# Side-chain swaps in a minibinder against a HigA antitoxin

The target was a HigA family addiction module antitoxin from Acetobacteraceae, and the binder was a 65-residue protein with three helices. All structures and effects described here are computed predictions, untested in the laboratory.

Target sequence: MAISRRNMAVALDESEPDVRLLNVHPGEVLGEEFMKPLGLSARGLAREIDVPPNRITEILNGERDVSARTVILLGERLGTSPEFWMNLQVAYDLEEARAAMRRVA

Starting binder: METSLEKAIRLIALFVRSKDKEEKKKIVKKMEKYLDEAEKEVGKDHPVYKSLKEALDLFKKRLKQ

Computed backbone of the complex, before any changes:
């Protein structure tokens, strides 16, 4: 999901509490900040960490959670801690749930 | 009641989605602020704090390119 220029300016300058409305799936971070700069395809990364390519593409599309085993493998290849990925997943799941609960209330 | 750690995690979303380098620089500065606060709250050895420092260091490297 793209963020408008106006919403970005508001979030940065005046909306510190409002940044909680932004939610990013770990797959977007994986794709944008790791795979793209490193020139890694989904198939290439899957081969390097020995998982099915579909797992990587589903994570990139936001269709699959990162699991503990997968984040350990990602950390070994990308130089991140497993907690980096798990914390992103937890934050994503909690905000999705909070958003859904606000709509019911 | 968002903690400083939770605020820093959400700034990752802003960084990843930003298309403007100057915006990304502002996001990094805010991340530094919240991580300085988080260190006082949870300490340097907290696993979430350490992972977010990793993210901050990565983003700083991306901005130097």
């Amino acid at each position: 999901m793209a963020i408008s220029r106006r919403n970005m300016a508001v979030a940065l300058d005046e909306s510190e509490p409002d940044v909680r409305l932004l939610n990013v799936h770990p797959g977007e971070v994986l794709g944008e900040e790791f795979m793209k700069p490193l020139g890694l395809s989904a198939r290439g990364l899957a081969r390097e960490i020995d998982v099915p390519p579909n797992r990587i593409t589903e994570i990139l599309n936001g269709e699959r959670d990162v699991s503990a085993r997968t984040v350990i493998l990602l950390g070994e290849r990308l130089g991140t801690s497993p907690e980096f990925w798990m914390n992103l997943q937890v934050a994503y799941d909690l905000e999705e749930a909070r958003a859904a609960m606000r709509r019911v209330a | 009641m968002e903690t400083s750690l939770e605020k820093a995690i959400r700034l990752i979303a802003l960084f990843v989605r930003s298309k403007d380098k100057e915006e990304k620089k502002k996001i990094v500065k805010k991340m530094e602020k919240y991580l300085d606060e988080a260190e006082k709250e949870v300490g340097k050895d907290h696993p979430v704090y350490k992972s977010l420092k990793e993210a901050l260091d990565l983003f700083k490297k991306r901005l130097k390119q």

The binder's first helix laid A13, L14 and V16 against a target surface that included L22, V24 and V29, while its R17 formed a salt bridge with target E28. Helix 2 reached target L12 and E33, and helix 3 ran past target F34, S81, F84 and N87. This design was the first baseline, meaning the best design so far, from which each mutant was made and against which it was judged. Residues below belong to the binder unless assigned to the target.

1. R10F+S51K replaced a helix 1 arginine resting on target V19 and a helix 3 serine that touched target E83 and hydrogen-bonded to N87. The pair was predicted to diminish binding sharply. No reliable pose emerged, so contacts could not explain the loss.

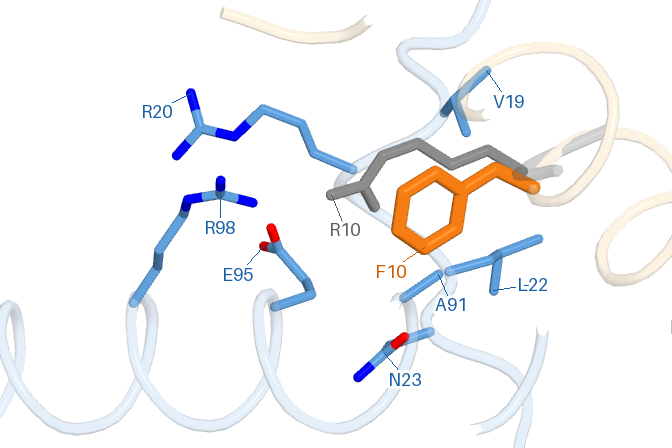
R10F near target V19, R20 and E95, with the old side chain gray, the new one orange and target residues blue. Here and below, any dashes link polar atoms that lie close in one sampled model; the discussion ignores those that don't recur across predictions.

2. R10S+E54N+L58A shortened side chains that met target V19, S81 and F34, respectively. Predicted binding diminished, and the mutant could not be placed with confidence. Disturbing E54's hydrogen bonds to target S81 or removing L58's nonpolar bulk may have contributed.

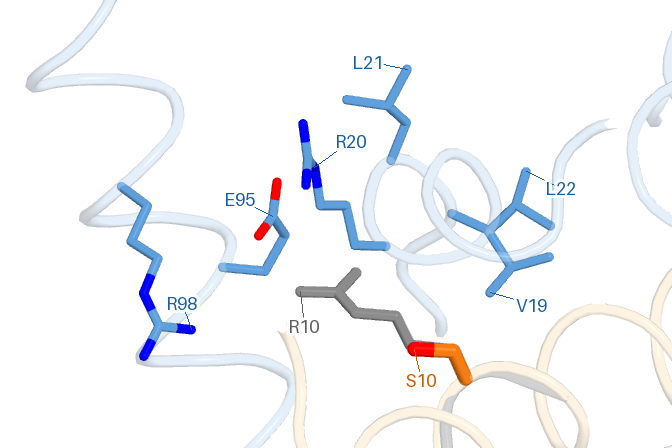
R10S, laid onto the baseline pose, near target V19, R20 and E95.

3. E6Q+S51F changed a helix 1 glutamate with no regular partner and the serine beside target E83 and N87. This mutant was predicted to boost binding greatly and became the baseline. F51 lay against target F84, N87 and L88, and E54 took over from A55 in packing on target F84. Since Q6 made no lasting contact, covering a largely nonpolar patch with a ring was the likelier cause, although neither swap was tried alone.

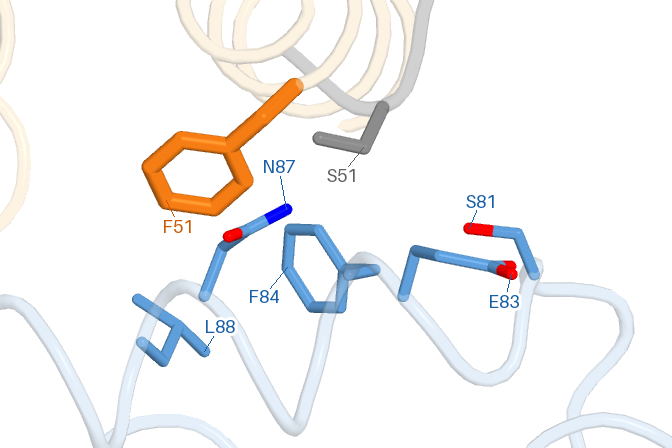
S51F beside target F84, N87 and L88.

4. In I9M+V16I+V28I, the old I9 grazed target A91, V16 sat against target E28, V29 and E32, and V28 in helix 2 had no steady target contact. Binding was predicted to diminish greatly. M9 still only grazed its partner, I16 and F59 gained packing on target E33, and I12 left target L88. The added bulk may have changed how the helices sat.

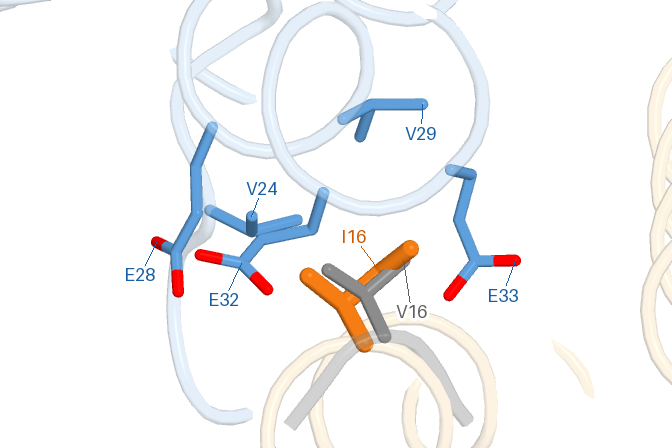
V16I among target E28, V29, E32 and E33.

5. I9M+V16I repeated the swaps beside target A91 and V29 while retaining V28. Modelled binding diminished. M9 settled against target A91 and I16 again reached target E33, so extra contact did not mean a better fit. The loss was milder than with V28I included, suggesting that V28I had done harm of its own, perhaps within the binder's fold.

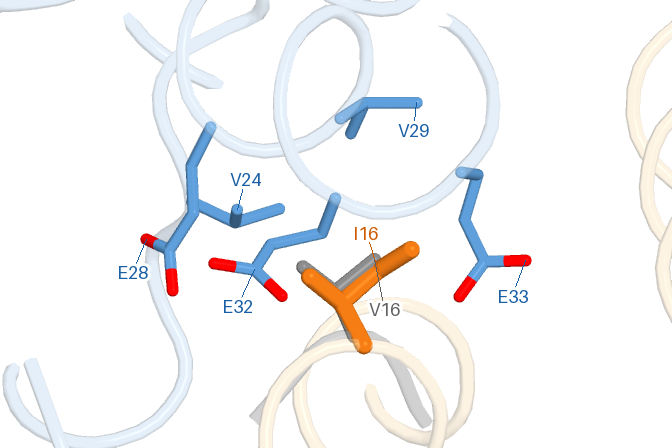
V16I with target V24, V29 and E33.

6. E23K+F51Y reversed a helix 2 charge beside target M8 and added a hydroxyl to the ring on target F84, N87 and L88. Predicted binding was essentially unchanged, and the baseline stayed. In a shifted pose, K23 brushed target L12, Y51 kept target F84 and N87 but lost L88, and R62 gained a salt bridge to target E33. Gains and losses may have cancelled.

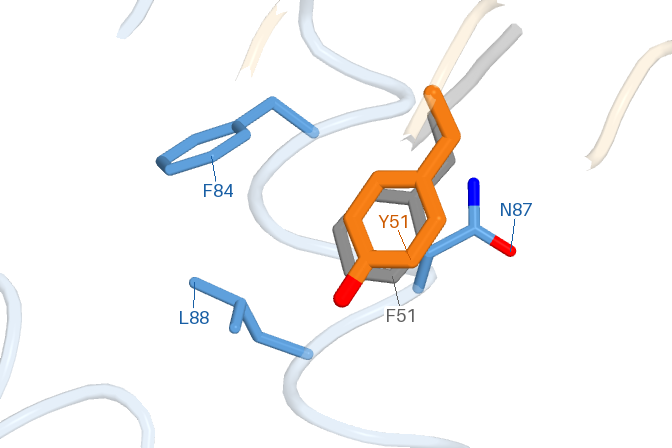
F51Y beside target F84, N87 and L88.

7. A13T+V16I+E23Y altered the alanine on target L22 and V24, the valine on target E28, V29 and E32, and the glutamate on target M8. Together they were predicted to diminish binding severely. The binder moved, leaving T13 in only light contact and Y23 without a partner, while I16 spread onto target V24 and E33. Branched threonine may have been too bulky for alanine's place.

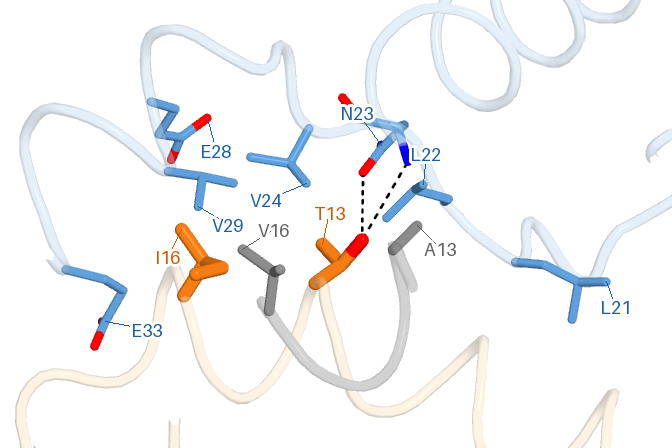
V16I and A13T facing target L22, V24, E28 and V29.

8. F15R+F51V+R62K replaced the ring on target E33, the ring on target F84, N87 and L88, and an arginine that touched target F34 and bonded to the E33 backbone. Computed binding diminished steeply. R15 and K62 both formed salt bridges with target E33, but K24 lost its own, and neither V51 nor I12 reached target L88. The new charge pairs apparently could not make up for the lost packing.

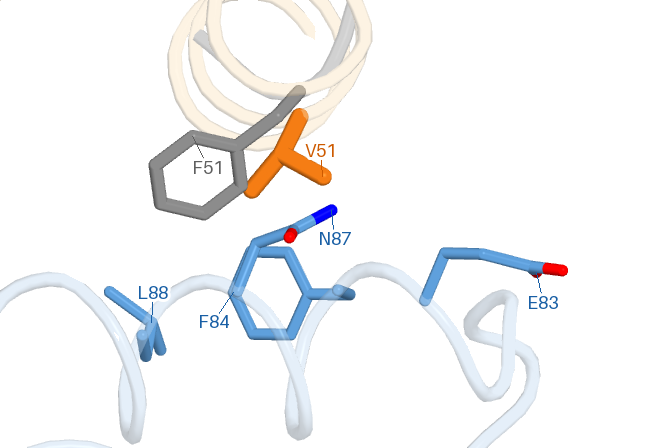
F51V near target F84, N87 and L88.

9. R17M+A55L+L58E changed two helix 3 residues beside target F84, along with R17, which paired with target E28 and hydrogen-bonded to the target backbone at L21 and N23. The swaps were predicted to diminish binding greatly. There was no dependable pose to inspect, but methionine cannot reproduce arginine's polar bonds, and glutamate seemed a poor partner for an aromatic ring.

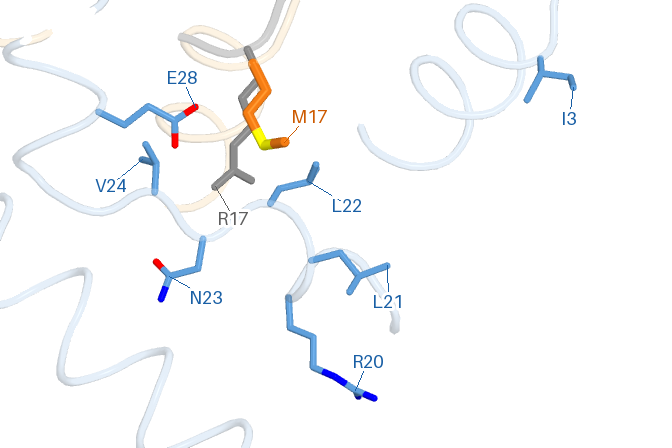
R17M near target L21, N23 and E28.

10. K7M+I9R+I27Y swapped residues that lightly touched target E14 and A91, plus a helix 2 isoleucine on target M8. Predicted binding held about level, and the swaps were not kept. The pose shifted, with R9 skimming target N23 and A91 and neither M7 nor Y27 finding a steady partner. These positions appeared to be peripheral.

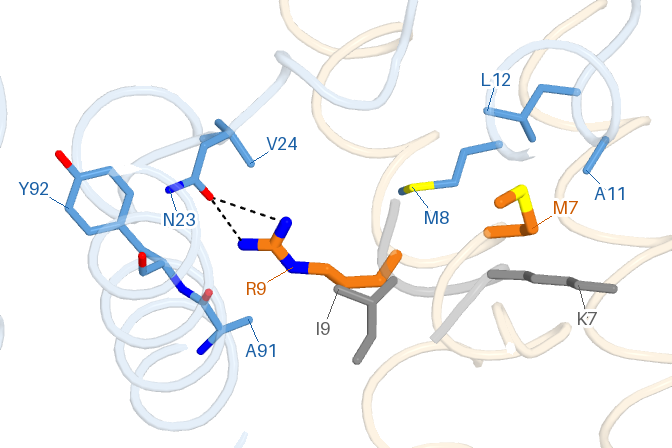
I9R and K7M with target A11, N23 and A91.

11. R17G+F59L removed the arginine bonded to target E28 and the nearby loop backbone, and shrank a helix 3 residue grazing target E33. Modelled binding diminished markedly. L59 kept the light touch, whereas G17 made no stable contact. The missing arginine bonds were the probable cause, and glycine may also have loosened the helix.

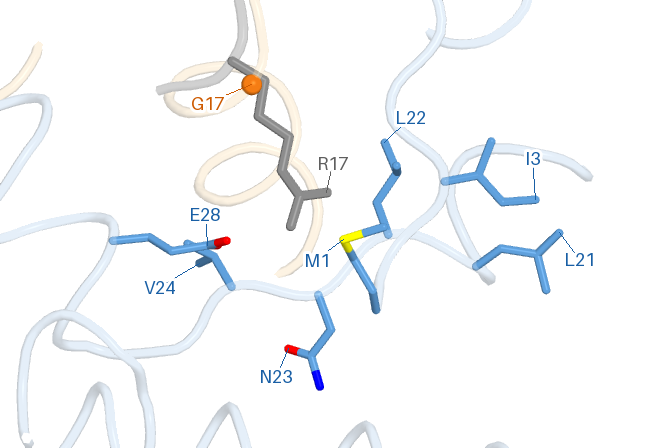
R17G beside target I3, N23 and E28.

12. K7M+R17D+R62V replaced a lysine brushing target E14 and the arginines that held target E28 and the E33 backbone. This combination was predicted to diminish binding heavily. D17 put a negative charge near target E28, V62 scarcely reached target E33, and M7 had no partner. Repulsion plausibly compounded the loss of hydrogen bonds.

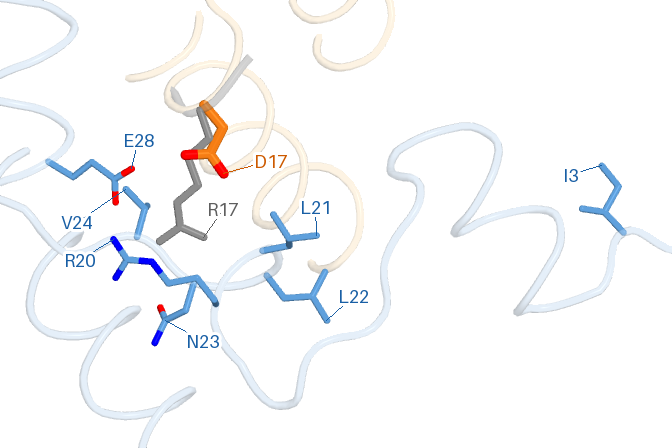
R17D near target L21, N23 and E28.

13. E23Y+V48E+L63A changed the glutamate on target M8 and two helix 3 residues without steady target contacts. The mutant was predicted to boost binding and was carried forward as the baseline. Y23 lay on target M8 and R62 gained packing against target E33, while E48 and A63 stayed out of the interface. An aromatic ring may suit methionine better than a carboxylate does, but indirect effects of the other swaps could not be excluded.

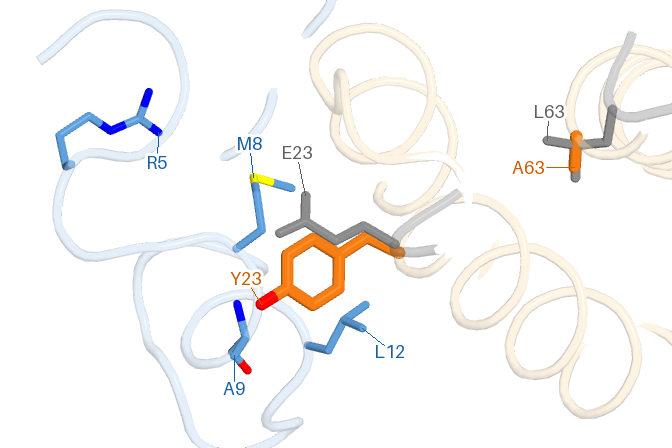
E23Y and L63A, with target M8, A9 and L12.

14. I12L+A13T altered helix 1 neighbours, the first on target L88 and the second on target L22, N23 and V24. Predicted binding was greatly diminished. The new leucine retained target L88, but T13 made only glancing contact, L14 lost target A11 and L22, and R17 lost its bond to target N23. As in mutant 7, threonine may have pushed the helix off the loop.

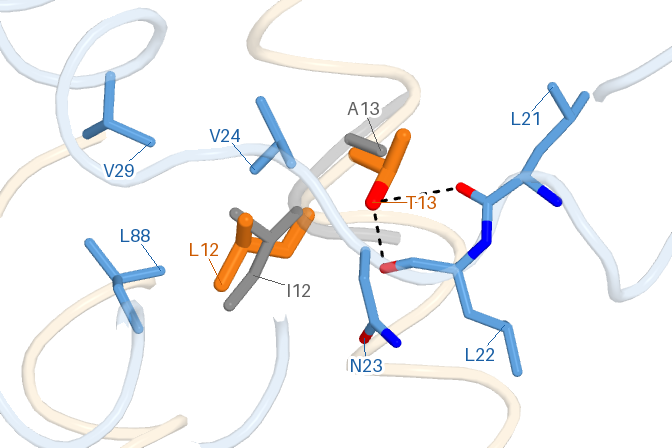
A13T and I12L with target L22, N23, V24 and L88.

15. A13D+R62K replaced that same loop-facing alanine and the arginine on target E33. Binding was expected to diminish. D13 gained a hydrogen bond to the target V24 backbone and K62 preserved the bond to target E33, yet R17 again let go of target N23. A larger residue at position 13 seemed to disturb its neighbours even when it made a bond itself.

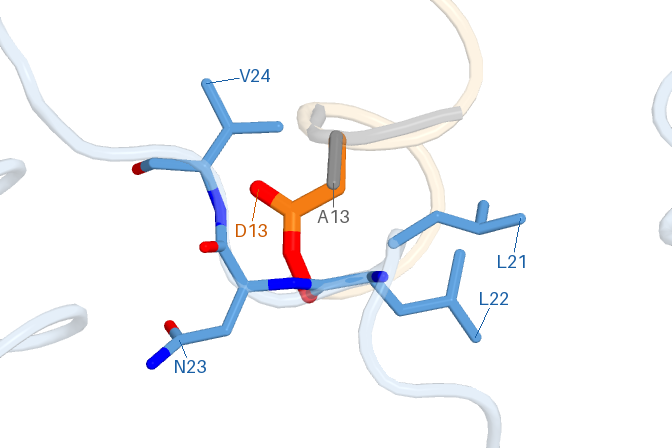
A13D against target L22, N23 and V24.

16. I9M+A55I swapped residues that only just reached target A91 and F84, respectively. The pair was predicted to diminish binding. M9 remained marginal, while I55 pressed on target F84 and L88, and I12 lost target L88. The larger side chain may have competed for an already occupied patch.

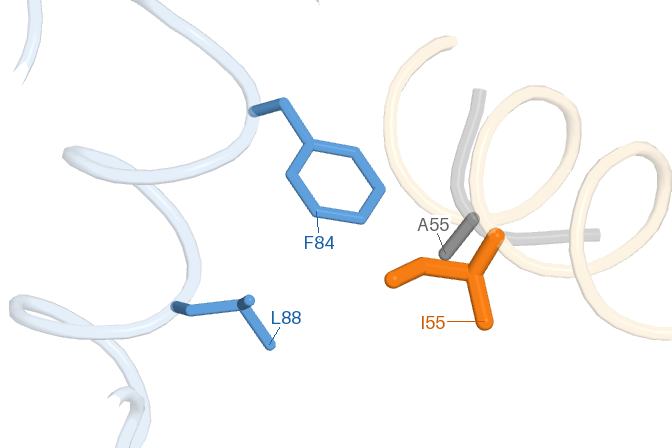
A55I beside target F84 and L88.

17. S18K+Y23H+K30N changed a loop serine with no regular partner, the tyrosine on target M8, and a helix 2 lysine paired with target E14. Computed binding diminished. K18 found no partner, H23 touched target N7 and M8, and N30 merely brushed target L12. Losing the salt bridge was a plausible cause, as was the smaller, more polar ring.

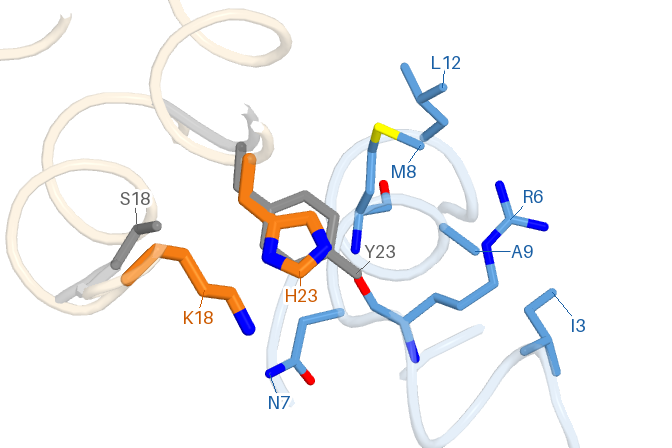
Y23H and S18K near target N7, M8 and L12.

18. I9M+V16I was applied to the newer baseline, where I9 still grazed target A91 and V16 met target E28, V29 and E32. Once more it was predicted to diminish binding. M9 packed against target A91 and I16 added target E33, but L14 lost target L22. Isoleucine may have overfilled valine's place, though it was never tried alone.

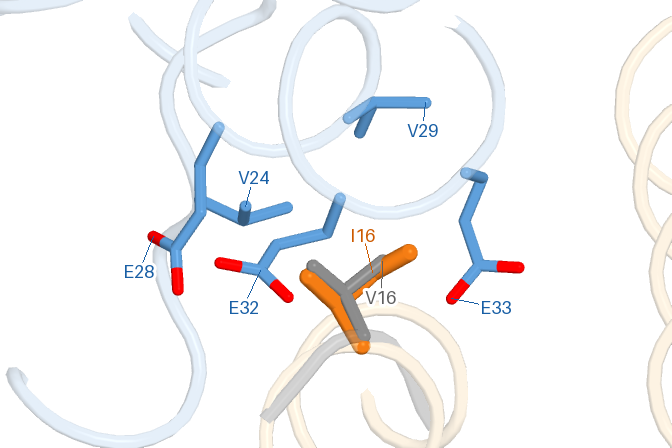
V16I next to target E28, V29, E32 and E33.

The best design overall was mutant 13, which carried E6Q+E23Y+V48E+S51F+L63A. Together these swaps were predicted to boost binding greatly over the start, and the interface was modelled with confidence.

Final binder: METSLQKAIRLIALFVRSKDKEYKKKIVKKMEKYLDEAEKEVGKDHPEYKFLKEALDLFKKRAKQ

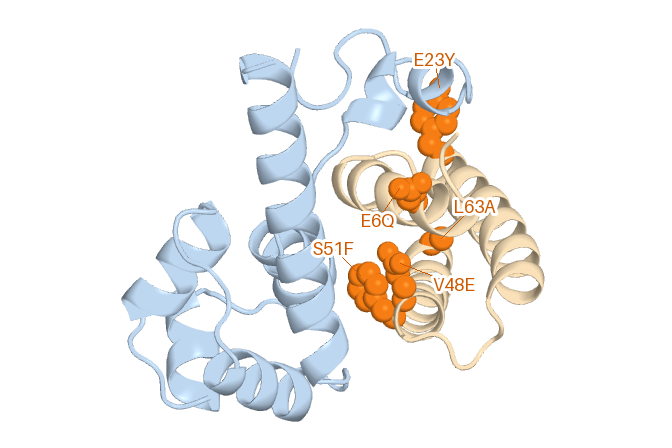
The final complex, with the target pale blue, the binder pale orange and side chains that differ from the start as orange spheres.

Against this target, the predictions favored a closely fitted first helix: a small alanine at 13 against the target's L22 to V24 loop, valine at 16, and arginine at 17 to engage both target E28 and the loop backbone. Nonpolar I12 and L14 flanked the alanine. On helix 3 they favored an aromatic ring at 51 over target F84, N87 and L88, with E54, L58 and R62 meeting target S81, F34 and E33. Helix 2 contributed tyrosine at 23 on target M8 and lysines at 24 and 30 opposite target E33 and E14.

The predictions argued against enlarging positions 13, 16 or 55, replacing R17, putting valine or lysine at 51, or making 58 small or acidic. Because the swaps came in groups, these preferences remained inferences, best supported where they recurred, as at positions 13 and 17.